# Editing a minibinder against a Leptospira protein

The target is the glycosyltransferase subfamily 4-like N-terminal domain-containing protein from Leptospira interrogans.

Target sequence, possibly a single domain: MKEIHQFSAGFNPGDAISNQMLEIRNHLKNFEYKGDIFSENIGASKLTFVKKYKTYNKSSKDILFYHHSIHSNVLDFLRSFRSPRVLIYHNVTPHHFFESYDLKMSYLLKKGREELKKMNEKFDFVFAVSKFNQMELEELGFQNVEILPITYQLSERFPKIEKSKSKIKKLFL

Starting minibinder: MSAADRLLRRYRRLQRRYRRQLRRNPDRPTADLALAVGLLDLYVVIRRAASDDDDDPDDIDPDQEEVLEEALDEIERLMDRGR

The predicted pose of the binder on its target:
């Protein structure tokens, strides 16, 4: 049985990327795919399936999701594996927003933006979290970019989704 | 033609229809529709990533076939309601 593992720069309960990783994991469990979350920087979390990325020890049968929003050492770490890789692009915040407040963050965002140009050839499949982000990737030459919107907040922000008692709602779980 | 082939062909037709709607009017699709299509796209990507070993001949679990068919029905209904 193949496992699906998700990788990111950080995991902090309550942030949008972390919540989307949790929602994707829950959705995939409904199709009996198992997997853990691996990150370079992990905030205060007690989830046993959230681990430091270097602890990933792996089978070539795994499928690896990489969530990109900022530079991290996780990207280069993933290059050592032959497993299929899926990019999920969450936007890179413009680095100049942090130039006066956090130079380290500004540098990591700038580097993350520069890395985006080279990701087209590093991933087998590509998702963006919005139409705007899809268009960004297409301008950089990416092909076949799909959209996967941020899922967990839709039911809380748009109550009409909860009115559907269909199998689509079960796919979220 | 297998049930899996039929479902995947139906999926491709619905995906193309949805993407045309999205390009013509990005604000028209409901949040329910956008999410349903995104999750189905994710499932299909996972199957493609899992099946490059060439010995899984499009074999979809019967339980997954039922869920996929119901998801495709729901997506089609959501798109028709947006007309």
């Amino acid at each position: 049985m193949k496992e699906i593992h998700q990788f990111s720069a950080g995991f902090n309960p309550g942030d949008a990327i972390s919540n989307q990783m949790l929602e994707i994991r829950n959705h995939l469990k409904n199709f009996e795919y198992k997997g853990d979350i691996f990150s370079e920087n992990i905030g205060a979390s007690k989830l046993t399936f959230v681990k430091k990325y270097k602890t990933y020890n792996k089978s070539s049968k795994d499928i690896l999701f990489y969530h990109h929003s900022i530079h991290s050492n996780v990207l280069d770490f993933l290059r050592s594996f032959r497993s299929p890789r899926v990019l999920i692009y969450h936007n890179v915040t413009p680095h100049h927003f942090f130039e006066s407040y956090d130079l380290k963050m500004s540098y990591l965002l700038k580097k993350g933006r520069e890395e985006l140009k080279k990701m087209n050839e590093k991933f087998d499949f590509v998702f963006a979290v919005s139409k705007f982000n899809q268009m960004e990737l297409e301008e950089l030459g990416f092909q076949n970019v799909e959209i996967l919107p941020i899922t967990y907040q839709l039911s809380e922000r748009f109550p009409k989704i909860e009115k559907s008692k269909s199998k689509i709602k079960k796919l979220f779980l | 033609m297998s049930a899996a082939d039929r479902l995947l062909r139906r999926y491709r037709r619905l995906q193309r229809r949805y993407r045309r709607q999205l390009r013509r009017n990005p604000d028209r699709p409901t949040a329910d529709l956008a999410l349903a299509v995104g999750l189905l796209d994710l499932y299909v990507v996972i199957r493609r990533a899992a099946s490059d070993d060439d010995d899984d001949p499009d074999d979809i679990d019967p339980d997954q076939e039922e869920v996929l068919e119901e998801a495709l029905d729901e997506i089609e209904r959501l798109m028709d309601r947006g007309r």

All structures and binding effects described here are computed predictions, and none is measured.

## 1. p.Asp32Tyr, p.Gly38Met, p.Ala49Met

This variant is a far poorer predicted binder than the starting design, which remains the current lead. In the lead, binder Gly38 grazes target Phe127 and Ile147 to Pro149, Ala49 rests on target Ile63 and Phe125, and Asp32 has no stable partner. Methionine may be too long to replace those small helix 2 residues, but the variant has no reliable pose to confirm crowding.

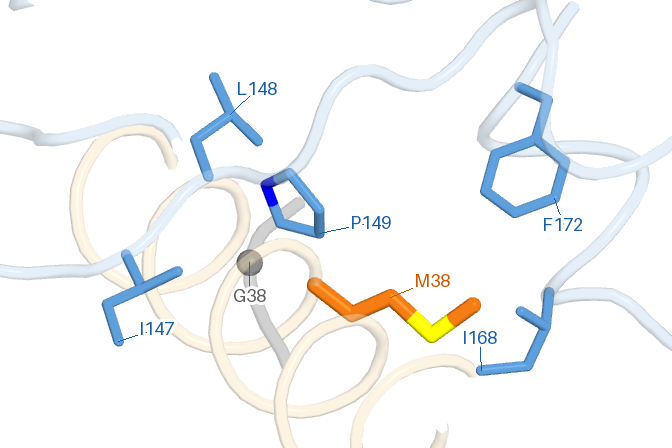
The p.Gly38Met edit overlaid on the lead's pose near target Ile147, Leu148 and Pro149, with the old residue gray, the new orange and target residues blue. Each close-up shows one of several predicted models, with close polar atoms joined by dashes; some don't hold up in repeat predictions, and the text doesn't count them.

## 2. p.Arg19Tyr, p.Leu22Met, p.Ala50Arg

These edits give a much poorer predicted binder, with uncertain placement. Tyrosine cannot keep the salt bridge from binder Arg19, in helix 1, to target Glu146. Binder Ala50 hydrogen-bonds through its backbone to target Lys2, so arginine there could bring positive charges together. Binder Leu22 only brushes target Lys131 and Ile147.

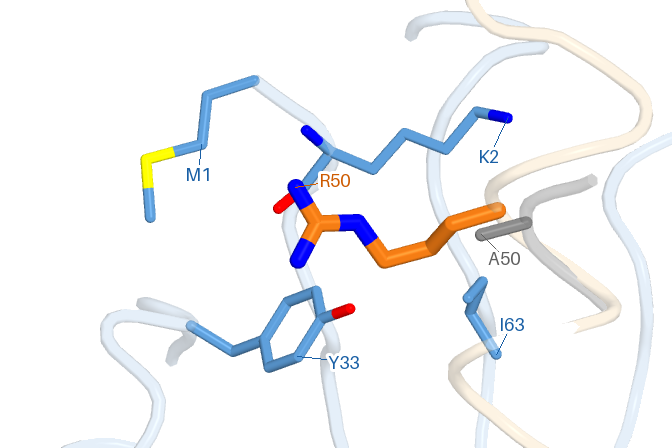
The p.Ala50Arg edit overlaid on the lead's pose near target Lys2, Tyr33 and Ile63.

## 3. p.Asp32Tyr, p.Arg48Met, p.Gln64Asn

The result is a far poorer predicted binder that lacks a dependable pose. In the lead, binder Arg48 lies against target Phe125, while Gln64 in helix 3 skims target Phe31. Methionine should also suit an aromatic neighbor, so these contacts do not explain the loss.

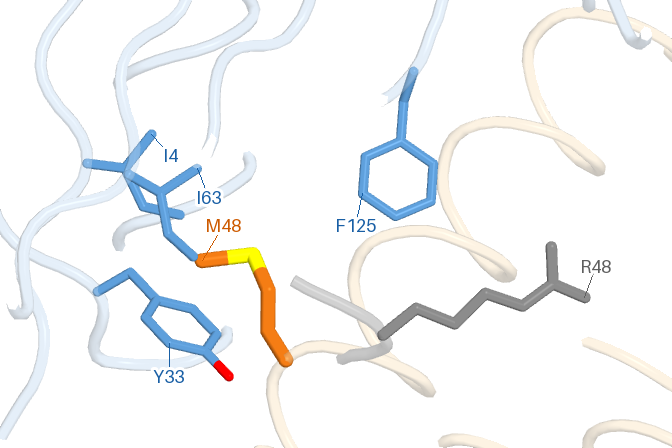
The p.Arg48Met edit overlaid on the lead's pose, with target Ile63 and Phe125.

## 4. p.Ala31Tyr, p.Leu39Lys, p.Tyr43Gln

This combination is a poorer predicted binder, and it docks differently. Originally, binder Leu39 nestles against target His27, Leu148, Leu171 and Phe172, and Tyr43 against target Phe31. Now binder Lys39 lies along target Leu154 and Phe158 and hydrogen-bonds to the target's Gln153 backbone. Binder Gln43 bonds to target His27, and Tyr31 to the target's Ile150 backbone. The new hydrogen bonds apparently fail to repay the disrupted hydrophobic packing.

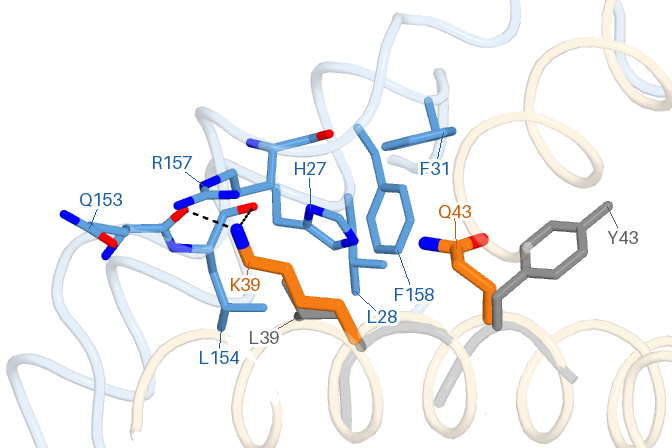
The p.Leu39Lys and p.Tyr43Gln edits, with the old binder overlaid on the new pose, near target His27, Phe31, Gln153 and Leu154.

## 5. p.Ala34Pro, p.Gly38Met, p.Glu70Leu

A much poorer predicted binder results, with no trustworthy docking. Binder Ala34 sits lightly against target Pro149, and proline, lacking a backbone amide hydrogen, could distort helix 2 there. Methionine again adds bulk at binder position 38, while Leu70 removes a negative charge beside target Lys167. Any of these could contribute.

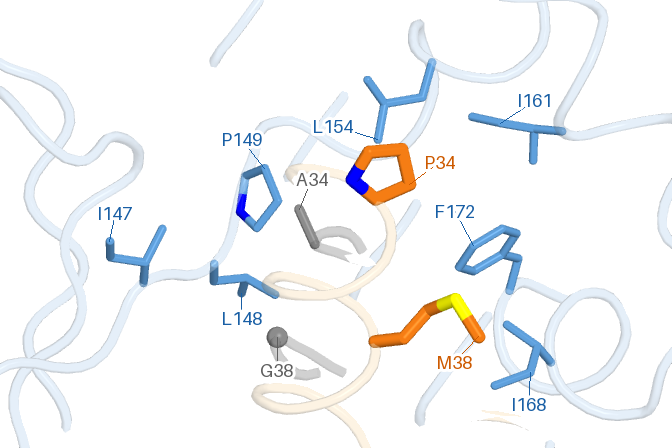
The p.Gly38Met and p.Ala34Pro edits overlaid on the lead's pose near target Ile147, Leu148 and Pro149.

## 6. p.Asp41Trp, p.Asp53Trp, p.Glu70Trp

With these tryptophans, the design is a far poorer predicted binder and cannot be placed reliably. Binder Asp41 touches target Phe127 but sits near the like-charged target Glu146. Any relief from removing that repulsion may be outweighed by the bulky rings, or by losing the salt bridges from binder loop residue Asp53 to target Lys2 and Lys61.

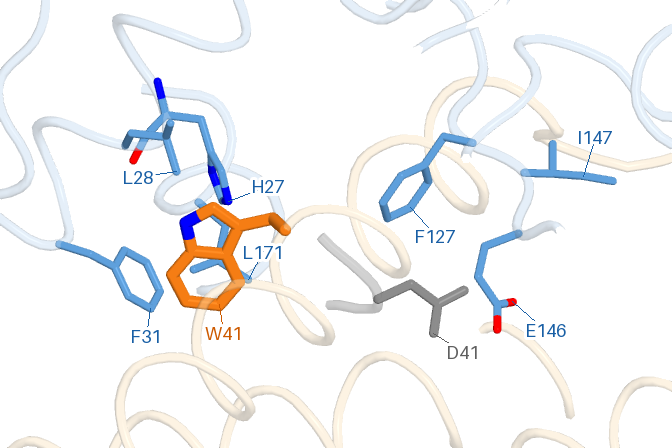
The p.Asp41Trp edit overlaid on the lead's pose near target Phe127 and Glu146.

## 7. p.Arg19Tyr, p.Tyr43Val, p.Ala49Tyr

The variant is a poorer predicted binder, and its pose is uncertain. It gives up the arginine that pairs with target Glu146 and the ring that meets target Phe31. It also puts a large ring where alanine fits against target Ile63 and Phe125, a spot that may have little spare room.

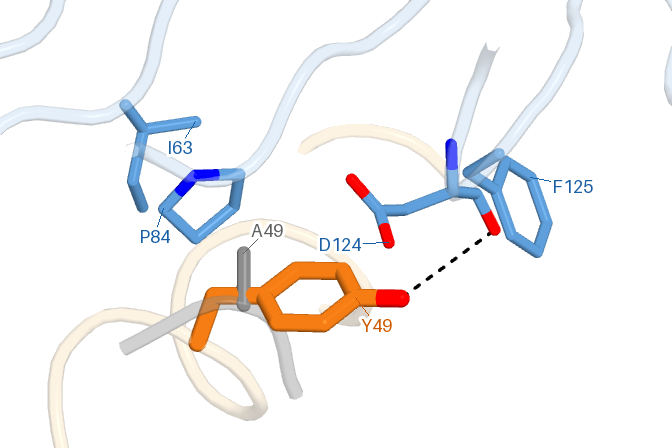
The p.Ala49Tyr edit with target Ile63, Pro84 and Phe125.

## 8. p.Ala34Glu, p.Asp52Gly, p.Asp61Ser

This variant is a better predicted binder and becomes the current lead, carrying all three edits forward. Binder Glu34 reaches across target Ile147 and Pro149, where alanine only grazed the proline. In the binder's loop, Ser61 hydrogen-bonds to target Glu32, whereas Asp61 had no lasting contact. A hydroxyl plausibly suits that acidic partner better than another carboxylate.

Binder position 52 stays unengaged. The pose shifts, bringing binder Leu68 onto target Phe31 and binder Asp63 near the like-charged target Glu32. No single edit can take the credit.

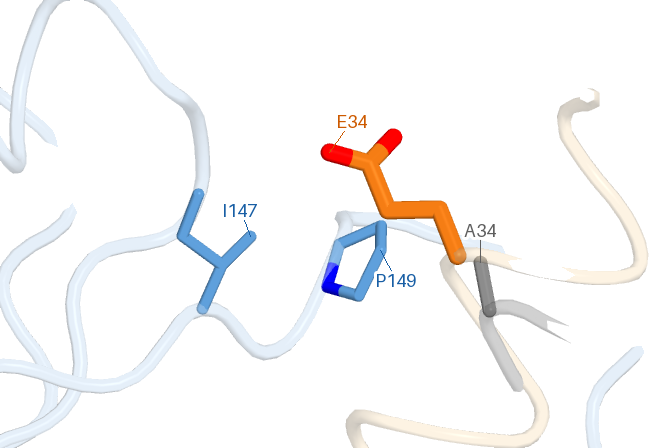
The p.Ala34Glu edit with target Ile147 and Pro149.

## 9. p.Leu39Phe, p.Asp41Leu, p.Gln64Asn

Against the new lead, this is a far poorer predicted binder, without a reliable pose. Binder Leu39 fits among target His27, Leu148, Leu154 and Phe158, where a rigid ring may be awkward. Binder Gln64 hydrogen-bonds to the target's Phe31 backbone, which shorter asparagine might not reach. Removing the binder's Asp41 charge beside target Glu146 again fails to rescue a combination.

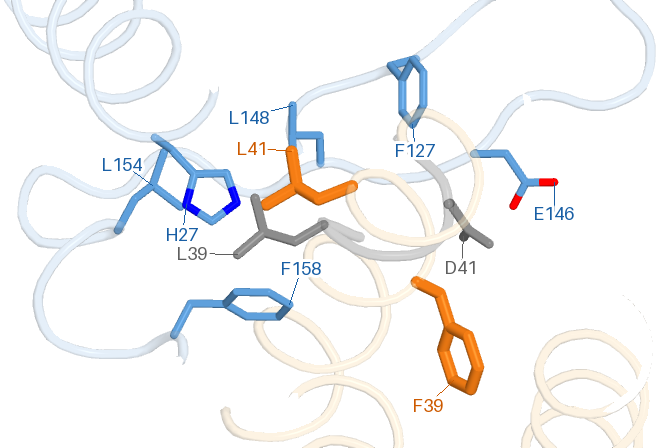
The p.Leu39Phe and p.Asp41Leu edits overlaid on the lead's pose near target His27, Phe127, Glu146 and Leu148.

## 10. p.Gly38Val, p.Asp53Gln, p.Asp55Trp

Together these make a much poorer predicted binder whose placement is unresolved. Branched valine may crowd target Phe127, Ile147 and Leu148, which glycine just clears. In the lead's loop, Asp55 forms a salt bridge with target Lys61 and Asp53 lies nearby, so losing both charges could also hurt.

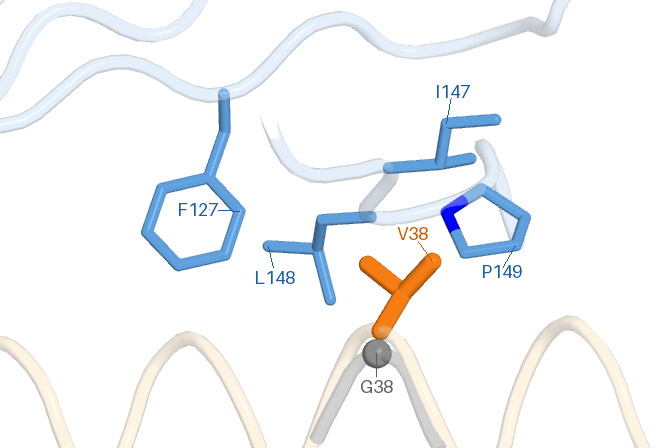
The p.Gly38Val edit overlaid on the lead's pose near target Phe127, Ile147 and Leu148.

## 11. p.Gln15Leu, p.Ile46Val, p.Ala71Asp

This is a comparable predicted binder, so the current lead stays. Binder Val46 keeps isoleucine's contacts with target Ile4, Leu28, Tyr33 and Phe65, suggesting that this hydrophobic pocket tolerates a smaller occupant. Binder Leu15 loses a faint contact with target Glu146, and Asp71 trades alanine's packing against target Phe158 for glancing contacts with target His27 and Phe31. In the shifted pose, binder Arg19 loses its salt bridge, perhaps offset by new packing from binder Leu42 and Tyr43.

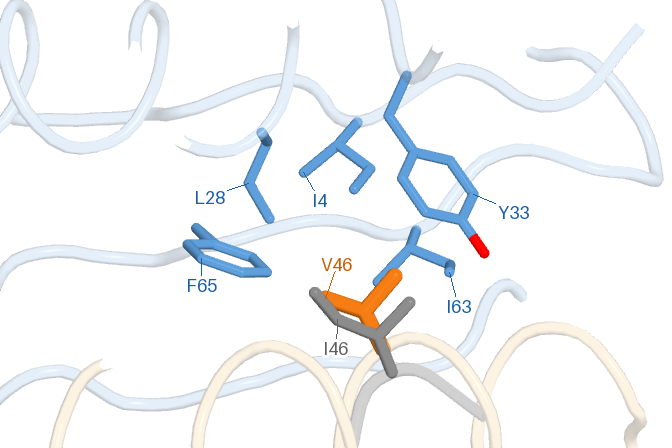
The p.Ile46Val edit with target Ile4, Leu28, Tyr33 and Phe65.

## 12. p.Leu42Trp, p.Asp63Asn, p.Val67Leu

The design becomes a far poorer predicted binder, with no convincing pose. Binder Leu42 sits against target Phe65 and Phe127, where tryptophan may be too large. Leucine could also disturb the fit of binder Val67 against target Phe31 and Pro159 to Ile161. Any benefit from neutralizing binder Asp63 near target Glu32 is hidden.

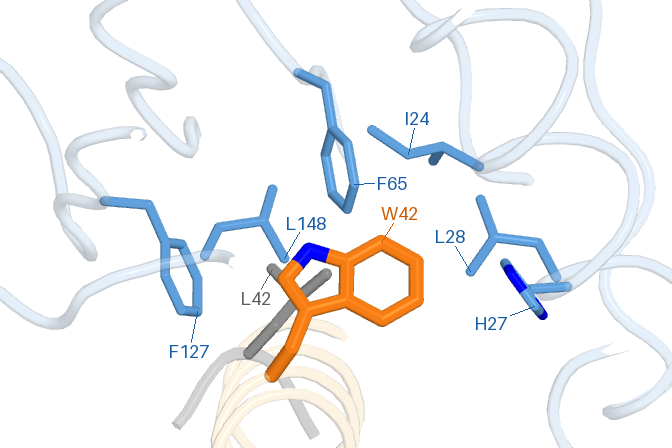
The p.Leu42Trp edit with target Ile24, Phe65, Phe127 and Leu148.

## 13. p.Leu35Gln, p.Arg48Leu, p.Asp63Lys

These edits yield a better predicted binder, and all three pass into the current lead. Binder Gln35 lies against target Pro149 and Thr151, where leucine met Thr151 and Leu154. Binder Leu48 keeps arginine's contact with target Phe125 using a nonpolar side chain. Binder Lys63 rests against target Glu32, replacing a like charge with an opposite one, a plausible benefit that is not tested alone.

As the pose shifts, binder Leu42, Arg47 and Val67 gain contacts with target Leu148, Phe31 and Asn30, respectively. Binder Leu39 leaves target Leu148, and the salt bridge from binder Arg19 disappears, suggesting it is dispensable.

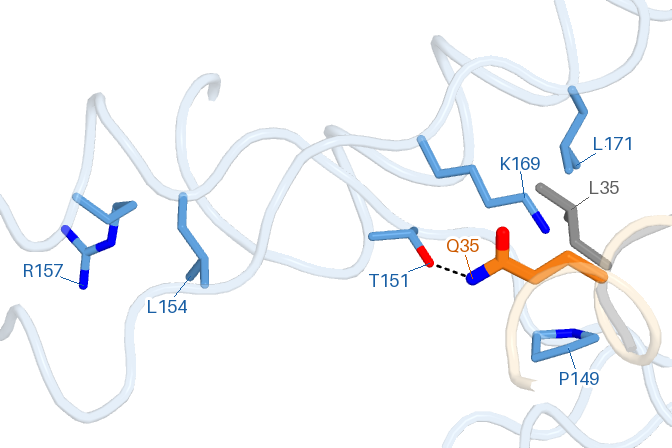
The p.Leu35Gln edit with target Pro149, Thr151 and Leu154.

## 14. p.Tyr43Leu, p.Ile46Val, p.Asp54Ser

As a predicted binder, this variant is about level with the current lead, which is retained. Binder Leu43 keeps tyrosine's contact with target Phe31 but not His27. Binder Val46 still occupies the target's Ile4, Tyr33 and Phe65 pocket, and loop position 54 remains unengaged. Elsewhere, changes seem to cancel: binder Arg19 regains its salt bridge, for example, while Leu48 leaves target Phe125.

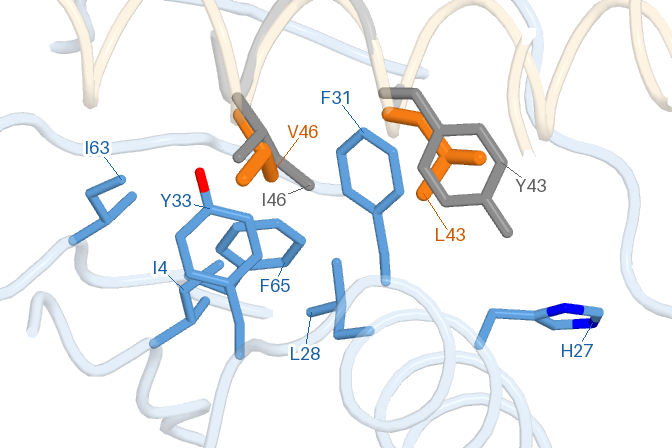
The p.Ile46Val and p.Tyr43Leu edits with target Ile4, His27, Phe31, Tyr33 and Phe65.

## 15. p.Gly38Ala, p.Lys63Leu, p.Glu70Arg

The outcome is a far poorer predicted binder. Binder Ala38 presses on target Leu148, and the previously unengaged position 70, now arginine, hydrogen-bonds to the target's Lys160 backbone. However, the pose shifts, separating binder Glu34 from target Ile147 and Pro149, and binder Leu42 from target Leu148. Even a methyl group at position 38 may displace the helix. Binder Leu63 still touches target Glu32 but offers no complementary charge.

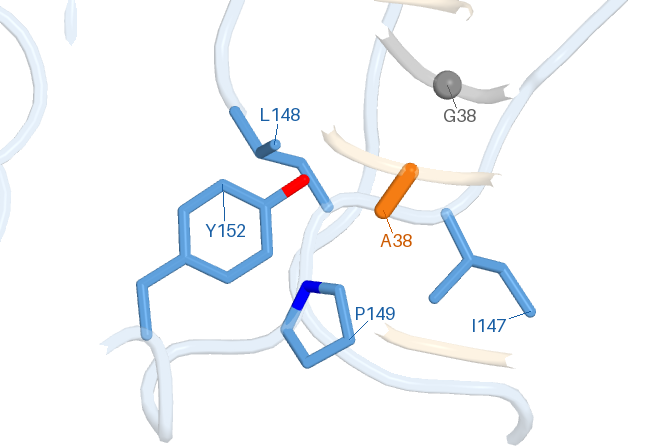
The p.Gly38Ala edit with target Ile147, Leu148 and Pro149.

## What this target wants from a binder

Variant 13 is the best overall and a far better predicted binder than the start. It carries p.Ala34Glu, p.Leu35Gln, p.Arg48Leu, p.Asp52Gly, p.Asp61Ser and p.Asp63Lys, and its interface is confidently modelled.

Final sequence: MSAADRLLRRYRRLQRRYRRQLRRNPDRPTADLEQAVGLLDLYVVIRLAASGDDDDPDDISPKQEEVLEEALDEIERLMDRGR

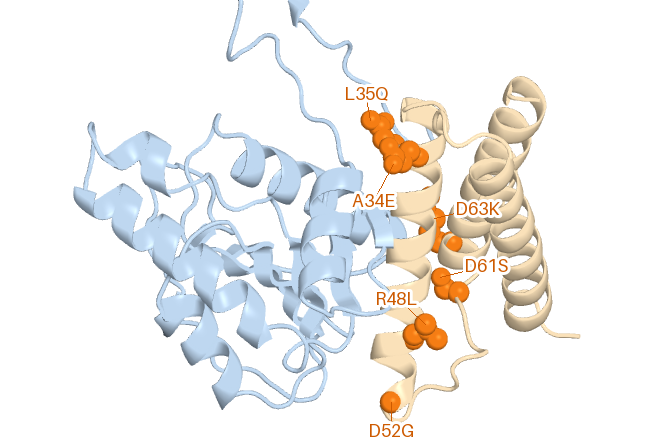
The final complex, with the target pale blue, the binder pale orange and side chains that differ from the start as orange spheres.

The predictions favor a hydrophobic face of modestly sized side chains on helix 2. Binder Leu42, Val45, Ile46, Leu48 and Ala49 cover the target's strand residues Ile4, Ile63, Phe65, Phe125 and Phe127, while binder Leu39 and Tyr43 meet the target helix bearing His27 and Phe31. Leucine at binder position 43 and valine at 46 appear tolerated.

Around that core, they favor longer polar residues at binder positions 34 and 35 against target Pro149, and a hydroxyl at 61 and positive charge at 63 beside target Glu32. Binder Gln64, Val67 and Leu68 in helix 3 gather around target Phe31.

They disfavor enlarging binder Gly38, Leu42 or Ala49, putting proline in helix 2, placing a charge or ring at 39, and swapping the loop acids near target Lys61 for tryptophan. Because every edit comes with others, these preferences remain inferences.